Engineer: A lysine stands out at this site on the target, an HMA domain-containing protein from Bacteroidota. How does the antibody Fv meet it?

The target sequence: METLKLNIPSMKCMGCTSTIENHLTKVGGIVEVKTDIESRTAIVSYNGGASIKNLILNTLKGIGYPAEIVD

The starting Fv: VH: QVQLVESGGGVVQPGRSLRLSCAASGFTVTDGYMHWVRQAPGKGLEWVAVMRNRQGKKDYVDSVKGRFTISRDNSKNTLYLQMNRLRAEDTAVYYCARDVVILVYEGDDYYPISDFVWGQGTTVTVSS VL: DIQMTQSPSSLSASVGDRVTITCRASQGINNDLGWYQQKPGKAPKRLIYAASNLESGVPSRFSGSGSGTEFTLTISSVQPEDFVTYYCLQEFSSRYTFGGGTKVEIK

The two are predicted to dock like this:
Amino acid sequence: METLKLNIPSMKCMGCTSTIENHLTKVGGIVEVKTDIESRTAIVSYNGGASIKNLILNTLKGIGYPAEIVD
Amino acid sequence: QVQLVESGGGVVQPGRSLRLSCAASGFTVTDGYMHWVRQAPGKGLEWVAVMRNRQGKKDYVDSVKGRFTISRDNSKNTLYLQMNRLRAEDTAVYYCARDVVILVYEGDDYYPISDFVWGQGTTVTVSS
Amino acid sequence: DIQMTQSPSSLSASVGDRVTITCRASQGINNDLGWYQQKPGKAPKRLIYAASNLESGVPSRFSGSGSGTEFTLTISSVQPEDFVTYYCLQEFSSRYTFGGGTKVEIK
């Protein structure tokens, strides 16, 4: 299981967190999605390696919430 | 191949209980969303309940809240719907469905697709 | 909950006609809408996802359009096997809702 920490500058409201969570949790291999609207971050736990990581990023971009990886 | 097989339907009197099962194969029930959807005789489709991914968050249509419970057994790769205090208006064909986004390899590249798979349904009849 | 108003509830068409079915959402749902076909005695089958994406194996005469609150399923030249029932489904919230359905009947 891998973890991806994301900065999502456009995640500004509770509707945003619901949209992000609903789209990400449908992705096969996603274990858990935790959003923090105050810091505008998400923590995504997943299985499936680099292919799933790229899908997470592309999914977020496609729904209007482009993300940047945070170490 | 992805397959969903419902079972557990039958004829029961009002106030009784039934548990429906949805045996899944070709995928893991914790990936994406698992739904129950019903269709009363001669009527349209009605969404009933969802069990989300591995976190397992649940939600229900208001008419069944407090009476129906969605659950799963991950070791059996099976989704359940426990239906208590059944009413005549719960008479329907009950479908389970899988709703997931997966990667498909085609033409030297991976593409995301949305996948929505239905079972064939199991019939519940609630009558005196 | 998000109400999905599907219209018409039924329509009649001849083979080769263009058929248009509409769903209107009670609030914005972005493009989180699917179109489903159901033949008598069968489970539904998805035709369109994310408002406009054609499901693999679905004939190209089917198309979807719209975003926000108004969505359309179009059959450009209806075929004998298309005289069945169609539903829209919103997937914007975790509490999914179907439209009331449209029965397409042969004239």

Analyst: Target Lys26, on a helix, forms salt bridges with heavy Asp99 and light Glu91 and a hydrogen bond with light Tyr96, while heavy Tyr33 and Val101 lie against it. All structures and binding effects here are computed, not measured. Antibody residues are marked heavy or light, and the rest are the target's. Numbering runs sequentially along each chain.

Engineer: With that as the parent sequence, what do heavy D31R and light Y96M do?

Analyst: Predicted affinity falls sharply. In the parent, heavy Asp31 rests on Gly28 and light Tyr96 bonds to Lys26. The mutant has no reliable placement, so its contacts are unknown, but either the reversed charge or the missing hydroxyl could be costly.

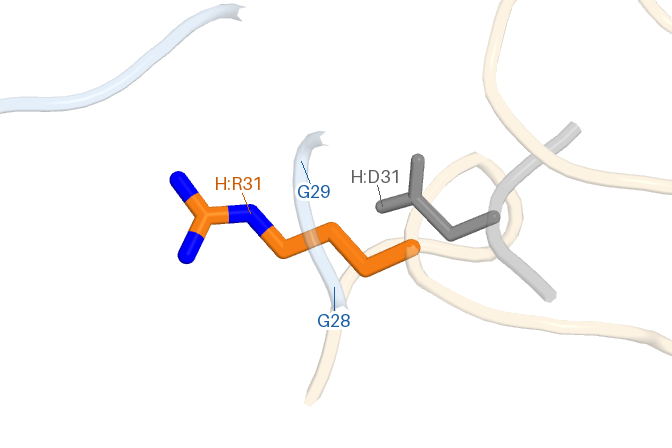
Heavy D31R near Gly28 and Gly29, with the old side chain gray, the new one orange and target residues blue. Only one of the repeated predictions is pictured each time, with dashes for its possible hydrogen bonds; the discussion ignores those that don't recur across predictions.

Engineer: What about heavy V101W with L103T?

Analyst: They are predicted to be very harmful. Heavy Val101 fits against Lys26 and Val27, bonding backbone to backbone with Lys26 and Gly28, while heavy Leu103 covers Ser51 and Leu55. No dependable pose emerges afterward. Tryptophan may crowd those bonds, and threonine offers less hydrophobic surface.

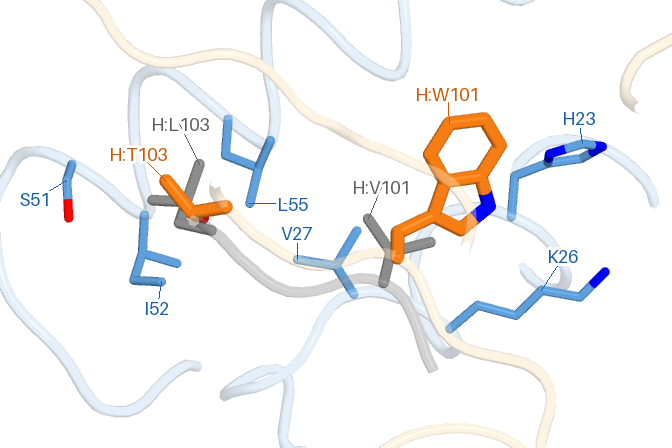
Heavy V101W and L103T with Lys26, Val27, Ser51 and Leu55.

Engineer: And heavy R54E with Q55G, in CDR-H2?

Analyst: Predicted affinity decreases greatly. Heavy Arg54 normally leans on Val31, and heavy Gln55 meets Glu32 and bonds to the Val33 backbone. The mutant's position is uncertain, though an added acid near Glu32 could be repelled.

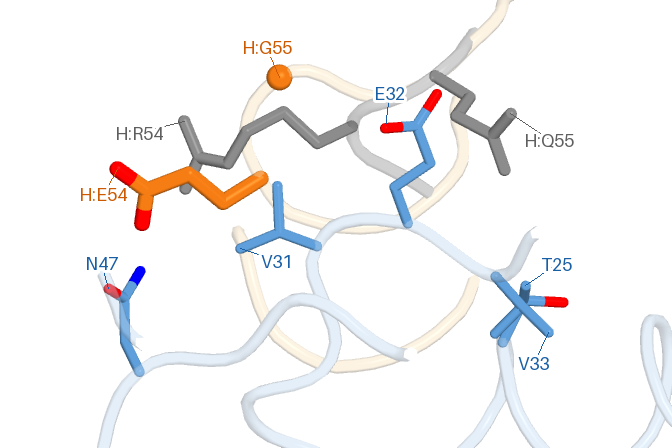
Heavy R54E and Q55G beside Val31, Glu32 and Val33.

Engineer: How do heavy D99E and V101W fare?

Analyst: They are expected to reduce affinity. Both original residues hold Lys26, and the new contacts cannot be assigned with confidence. Glutamate keeps the charge, but its length might misalign the salt bridge, and tryptophan may again be too bulky.

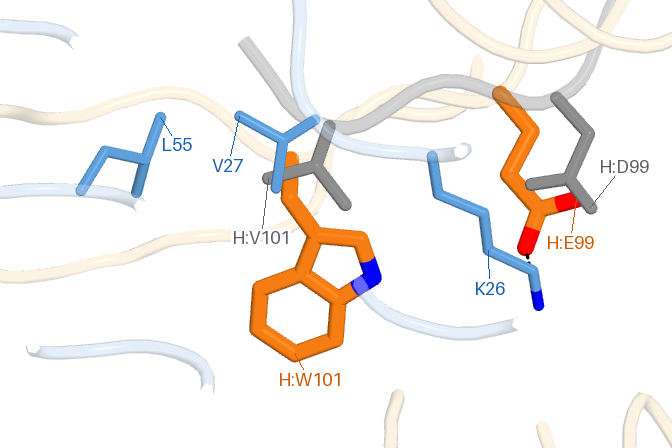
Heavy D99E and V101W near Lys26, Val27 and Leu55.

Engineer: What happens with heavy G32A and R54W?

Analyst: This pair is predicted to diminish binding severely. Heavy Gly32 grazes Thr25 and Lys26, and heavy Arg54 sits against Val31. Both mutations add bulk that may not fit, but without a trustworthy pose that is conjecture.

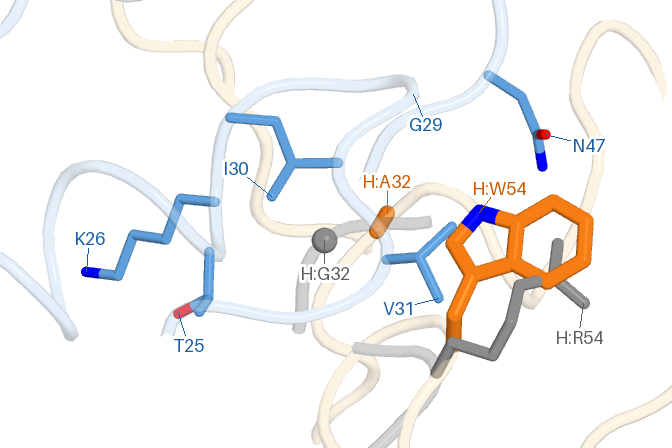
Heavy G32A and R54W with Thr25, Lys26 and Val31.

Engineer: And heavy Y33W with V101I?

Analyst: Predicted affinity rises sharply, and this mutant becomes the parent sequence. Heavy Trp33 keeps the tyrosine's hydrogen bond to Thr25 and contact with Lys26, but presses against Asn22 instead of bonding to it. Heavy Ile101 preserves valine's packing and backbone bonds. Larger nonpolar surfaces may fit more snugly around Lys26, even though its salt bridge to light Glu91 disappears. Neither mutation can be credited alone.

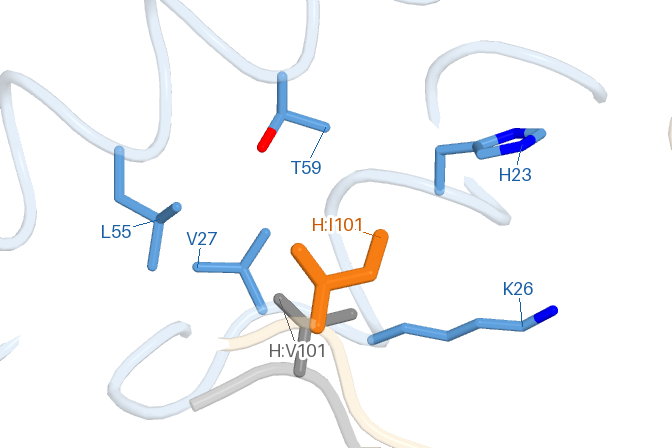
Heavy V101I among His23, Lys26, Val27 and Leu55.

Engineer: What do heavy D31E and G32S do in CDR-H1?

Analyst: They are predicted to be harmful. In the new parent, heavy Asp31 touches Gly28 and bonds to the Gly29 backbone, whereas glutamate only skims Gly28. Heavy Ser32 loses glycine's faint contacts. Although heavy Trp33 gains a bond to the Thr25 backbone, the shorter residues seem to suit this target loop better.

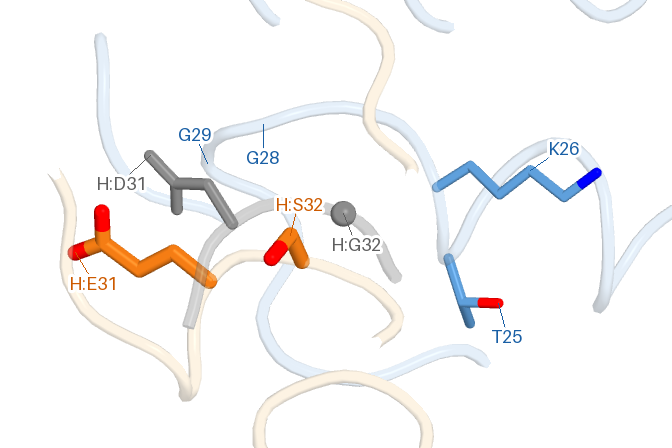
Heavy D31E and G32S near Thr25, Lys26, Gly28 and Gly29.

Engineer: What about heavy Y110E and D115E in CDR-H3?

Analyst: They are expected to enhance affinity, and both join the parent sequence. Heavy Tyr110 brushes Asn58, its replacement brushes Ser51, and heavy position 115 has no lasting target contact either way. The contacts do not explain the gain.

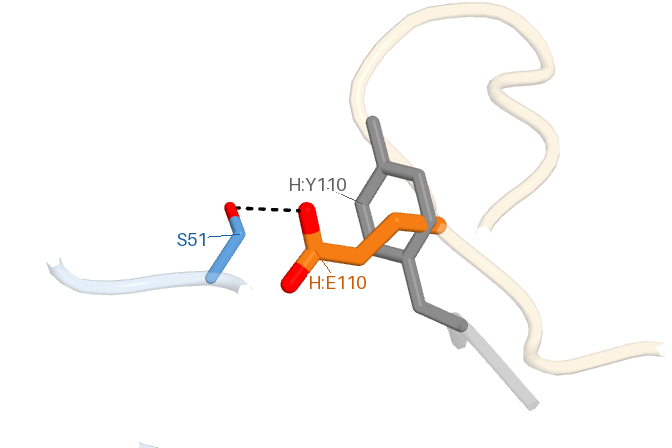
Heavy Y110E near Ser51, with the old binder laid onto the new pose.

Engineer: And heavy R54D with I102V?

Analyst: Predicted affinity decreases. Heavy position 54 shifts from Val31 to Thr25, and heavy Val102 just reaches Leu55, where isoleucine has no steady contact. Hydrogen bonds appear elsewhere, but heavy Asn53 and Gln55 lose their packing on Thr25 and Glu32, which may outweigh them.

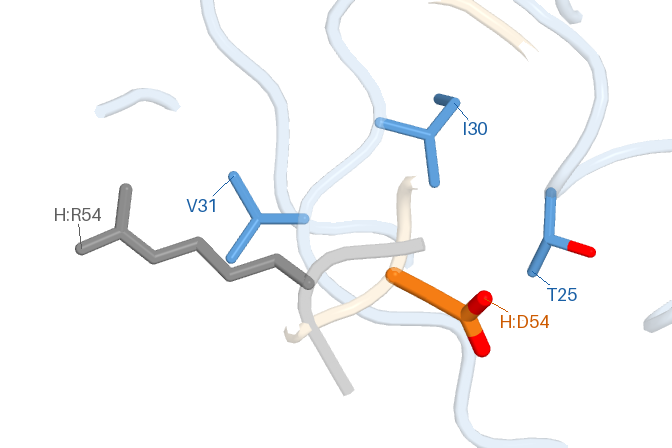
Heavy R54D with Thr25, Ile30 and Val31.

Engineer: Suppose heavy R54D comes with V29I instead?

Analyst: That is predicted to diminish binding too. Neither residue at heavy position 29 engages the target, and heavy Asp54 again trades Val31 for Thr25. Heavy Asn53 and Gln55 gain hydrogen bonds, but heavy Ile101 loses its backbone bond with Gly28.

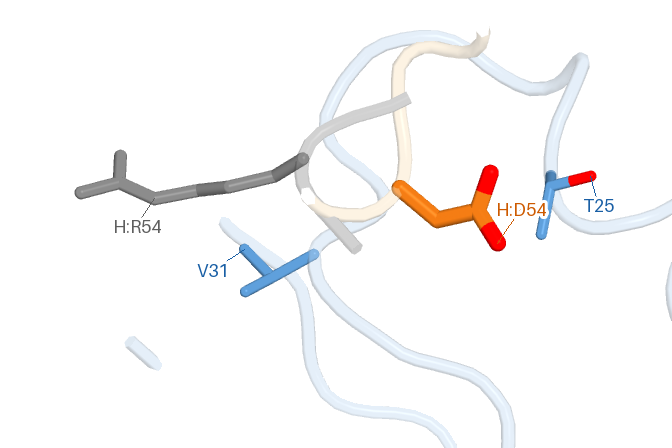
Heavy R54D beside Thr25 and Val31.

Engineer: And heavy R54D with D109G?

Analyst: Predicted affinity falls. Heavy position 109 has no stable contact before or after, while heavy Asp54 settles on Thr25 and heavy Asn53 stops packing there. No mutant isolates R54D, but the recurring loss suggests that aspartate is too short for Val31 or poorly charged for the region near Glu32.

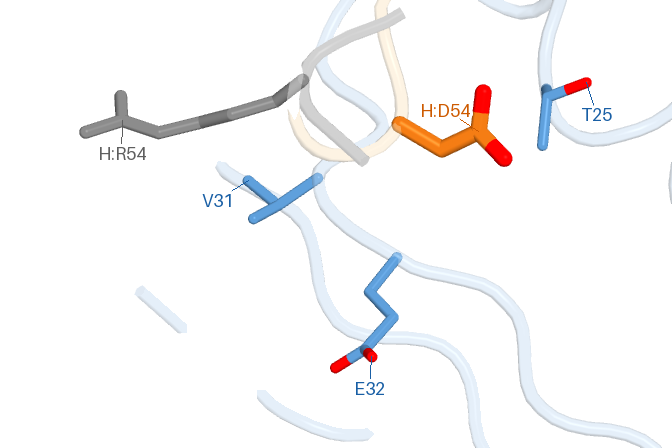
Heavy R54D near Thr25, Val31 and Glu32.

Engineer: How about heavy W33Y with Q55G?

Analyst: They are expected to reduce affinity greatly. Tyrosine keeps the Thr25 bond but gives up packing against Asn22, and glycine leaves Glu32, only grazing Val31. The salt bridge from light Glu91 to Lys26 returns, evidently without compensating.

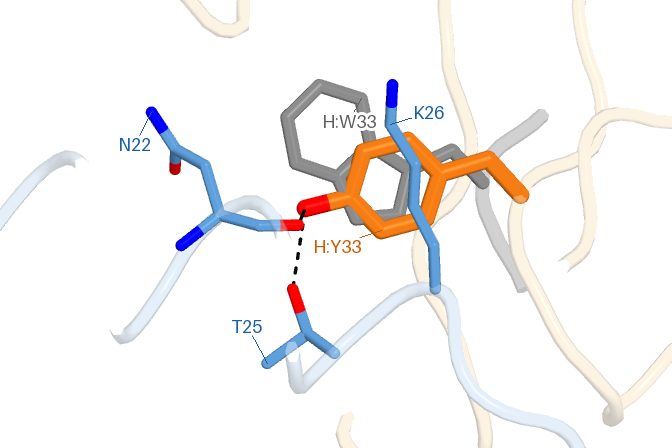
Heavy W33Y with Asn22, Thr25 and Lys26.

Engineer: What of heavy W33S with light D32S?

Analyst: The pair is predicted to be harmful. Heavy Ser33 scarcely reaches Thr25 and Lys26, which tryptophan holds, and light Ser32 loses aspartate's hydrogen bond to His23. Heavy Asp99 also stops packing against Lys26. Despite new contacts elsewhere, the serines appear too small to grip this helix.

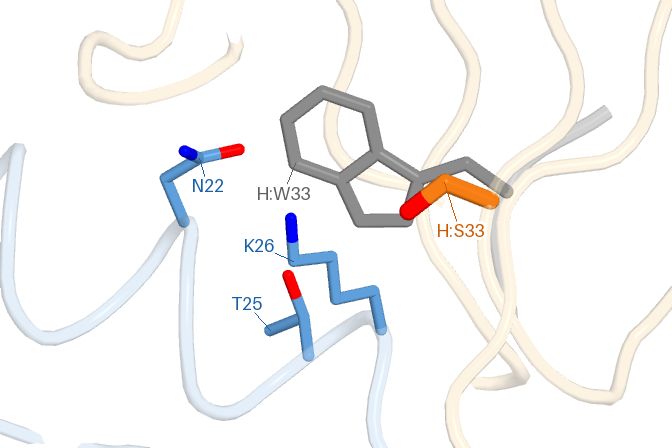
Heavy W33S beside Asn22, Thr25 and Lys26.

Engineer: And heavy W33Y with N53G?

Analyst: Predicted affinity falls steeply. Tyrosine again gives up Asn22, and glycine removes heavy Asn53's contact with Thr25 and bond to the Ile30 backbone. Light Glu91 regains its salt bridge and heavy Ile101 reaches His23, apparently to little avail. Either mutation could drive the loss.

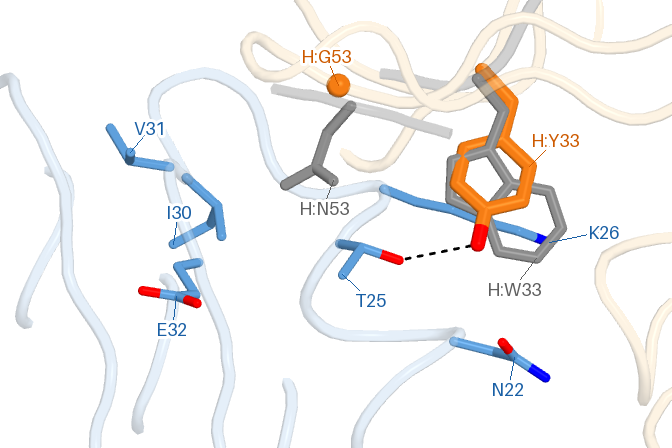
Heavy W33Y and N53G with Asn22, Thr25, Lys26 and Ile30.

Engineer: What do light S94Y and Y96F do in CDR-L3?

Analyst: They are predicted to diminish binding. Light position 94 only skims Asn22 with either residue. Phenylalanine loses light Tyr96's hydrogen bond to Lys26, so the missing hydroxyl is a plausible cause, though heavy Asn53 also loses its bond to Ile30.

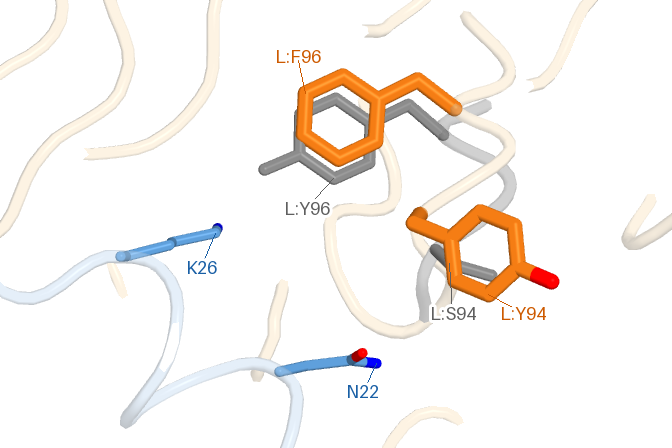
Light S94Y and Y96F near Asn22 and Lys26.

Engineer: Which sequence comes out best overall?

Analyst: The one carrying heavy Y33W, V101I, Y110E and D115E. Its predicted affinity increases greatly over the start, with moderate confidence in the modelled interface.

Its sequence: VH: QVQLVESGGGVVQPGRSLRLSCAASGFTVTDGWMHWVRQAPGKGLEWVAVMRNRQGKKDYVDSVKGRFTISRDNSKNTLYLQMNRLRAEDTAVYYCARDVIILVYEGDDEYPISEFVWGQGTTVTVSS VL: DIQMTQSPSSLSASVGDRVTITCRASQGINNDLGWYQQKPGKAPKRLIYAASNLESGVPSRFSGSGSGTEFTLTISSVQPEDFVTYYCLQEFSSRYTFGGGTKVEIK

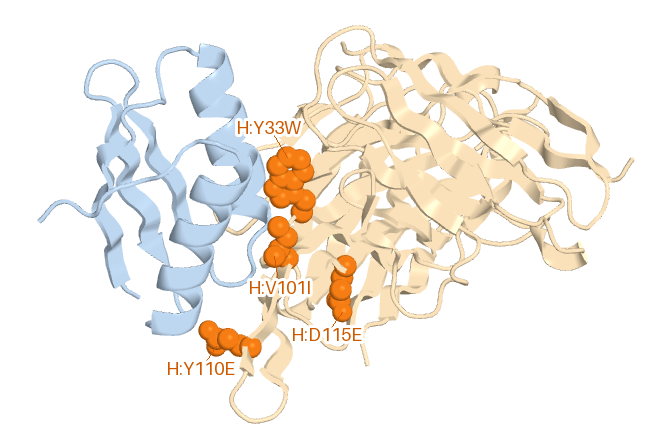
The whole final complex, with the target pale blue, the binder pale orange and side chains that differ from the start as orange spheres.

Engineer: So what does this target want from a binder?

Analyst: The predictions favor enclosing Lys26 with an aspartate at heavy 99, a tyrosine hydroxyl at light 96, and nonpolar surface from heavy Trp33 and Ile101, whose backbone also bonds to the target's. The salt bridge from light Glu91 appears dispensable.

Around that core, they favor short hydrogen-bonding side chains at heavy 31, heavy 53 and light 32, the reach of heavy Arg54 and Gln55 along the target strand, and hydrophobic heavy Leu103 and Pro112 against Leu55. Glutamates at heavy 110 and 115 are favored together, for unclear reasons.

Since the mutations come in pairs, individual blame is tentative. Still, the predictions argue against tryptophan at heavy 101, acids or tryptophan at heavy 54, glycine at heavy 53 or 55, enlarging heavy Gly32, shrinking heavy Trp33, and removing the hydroxyl of light Tyr96.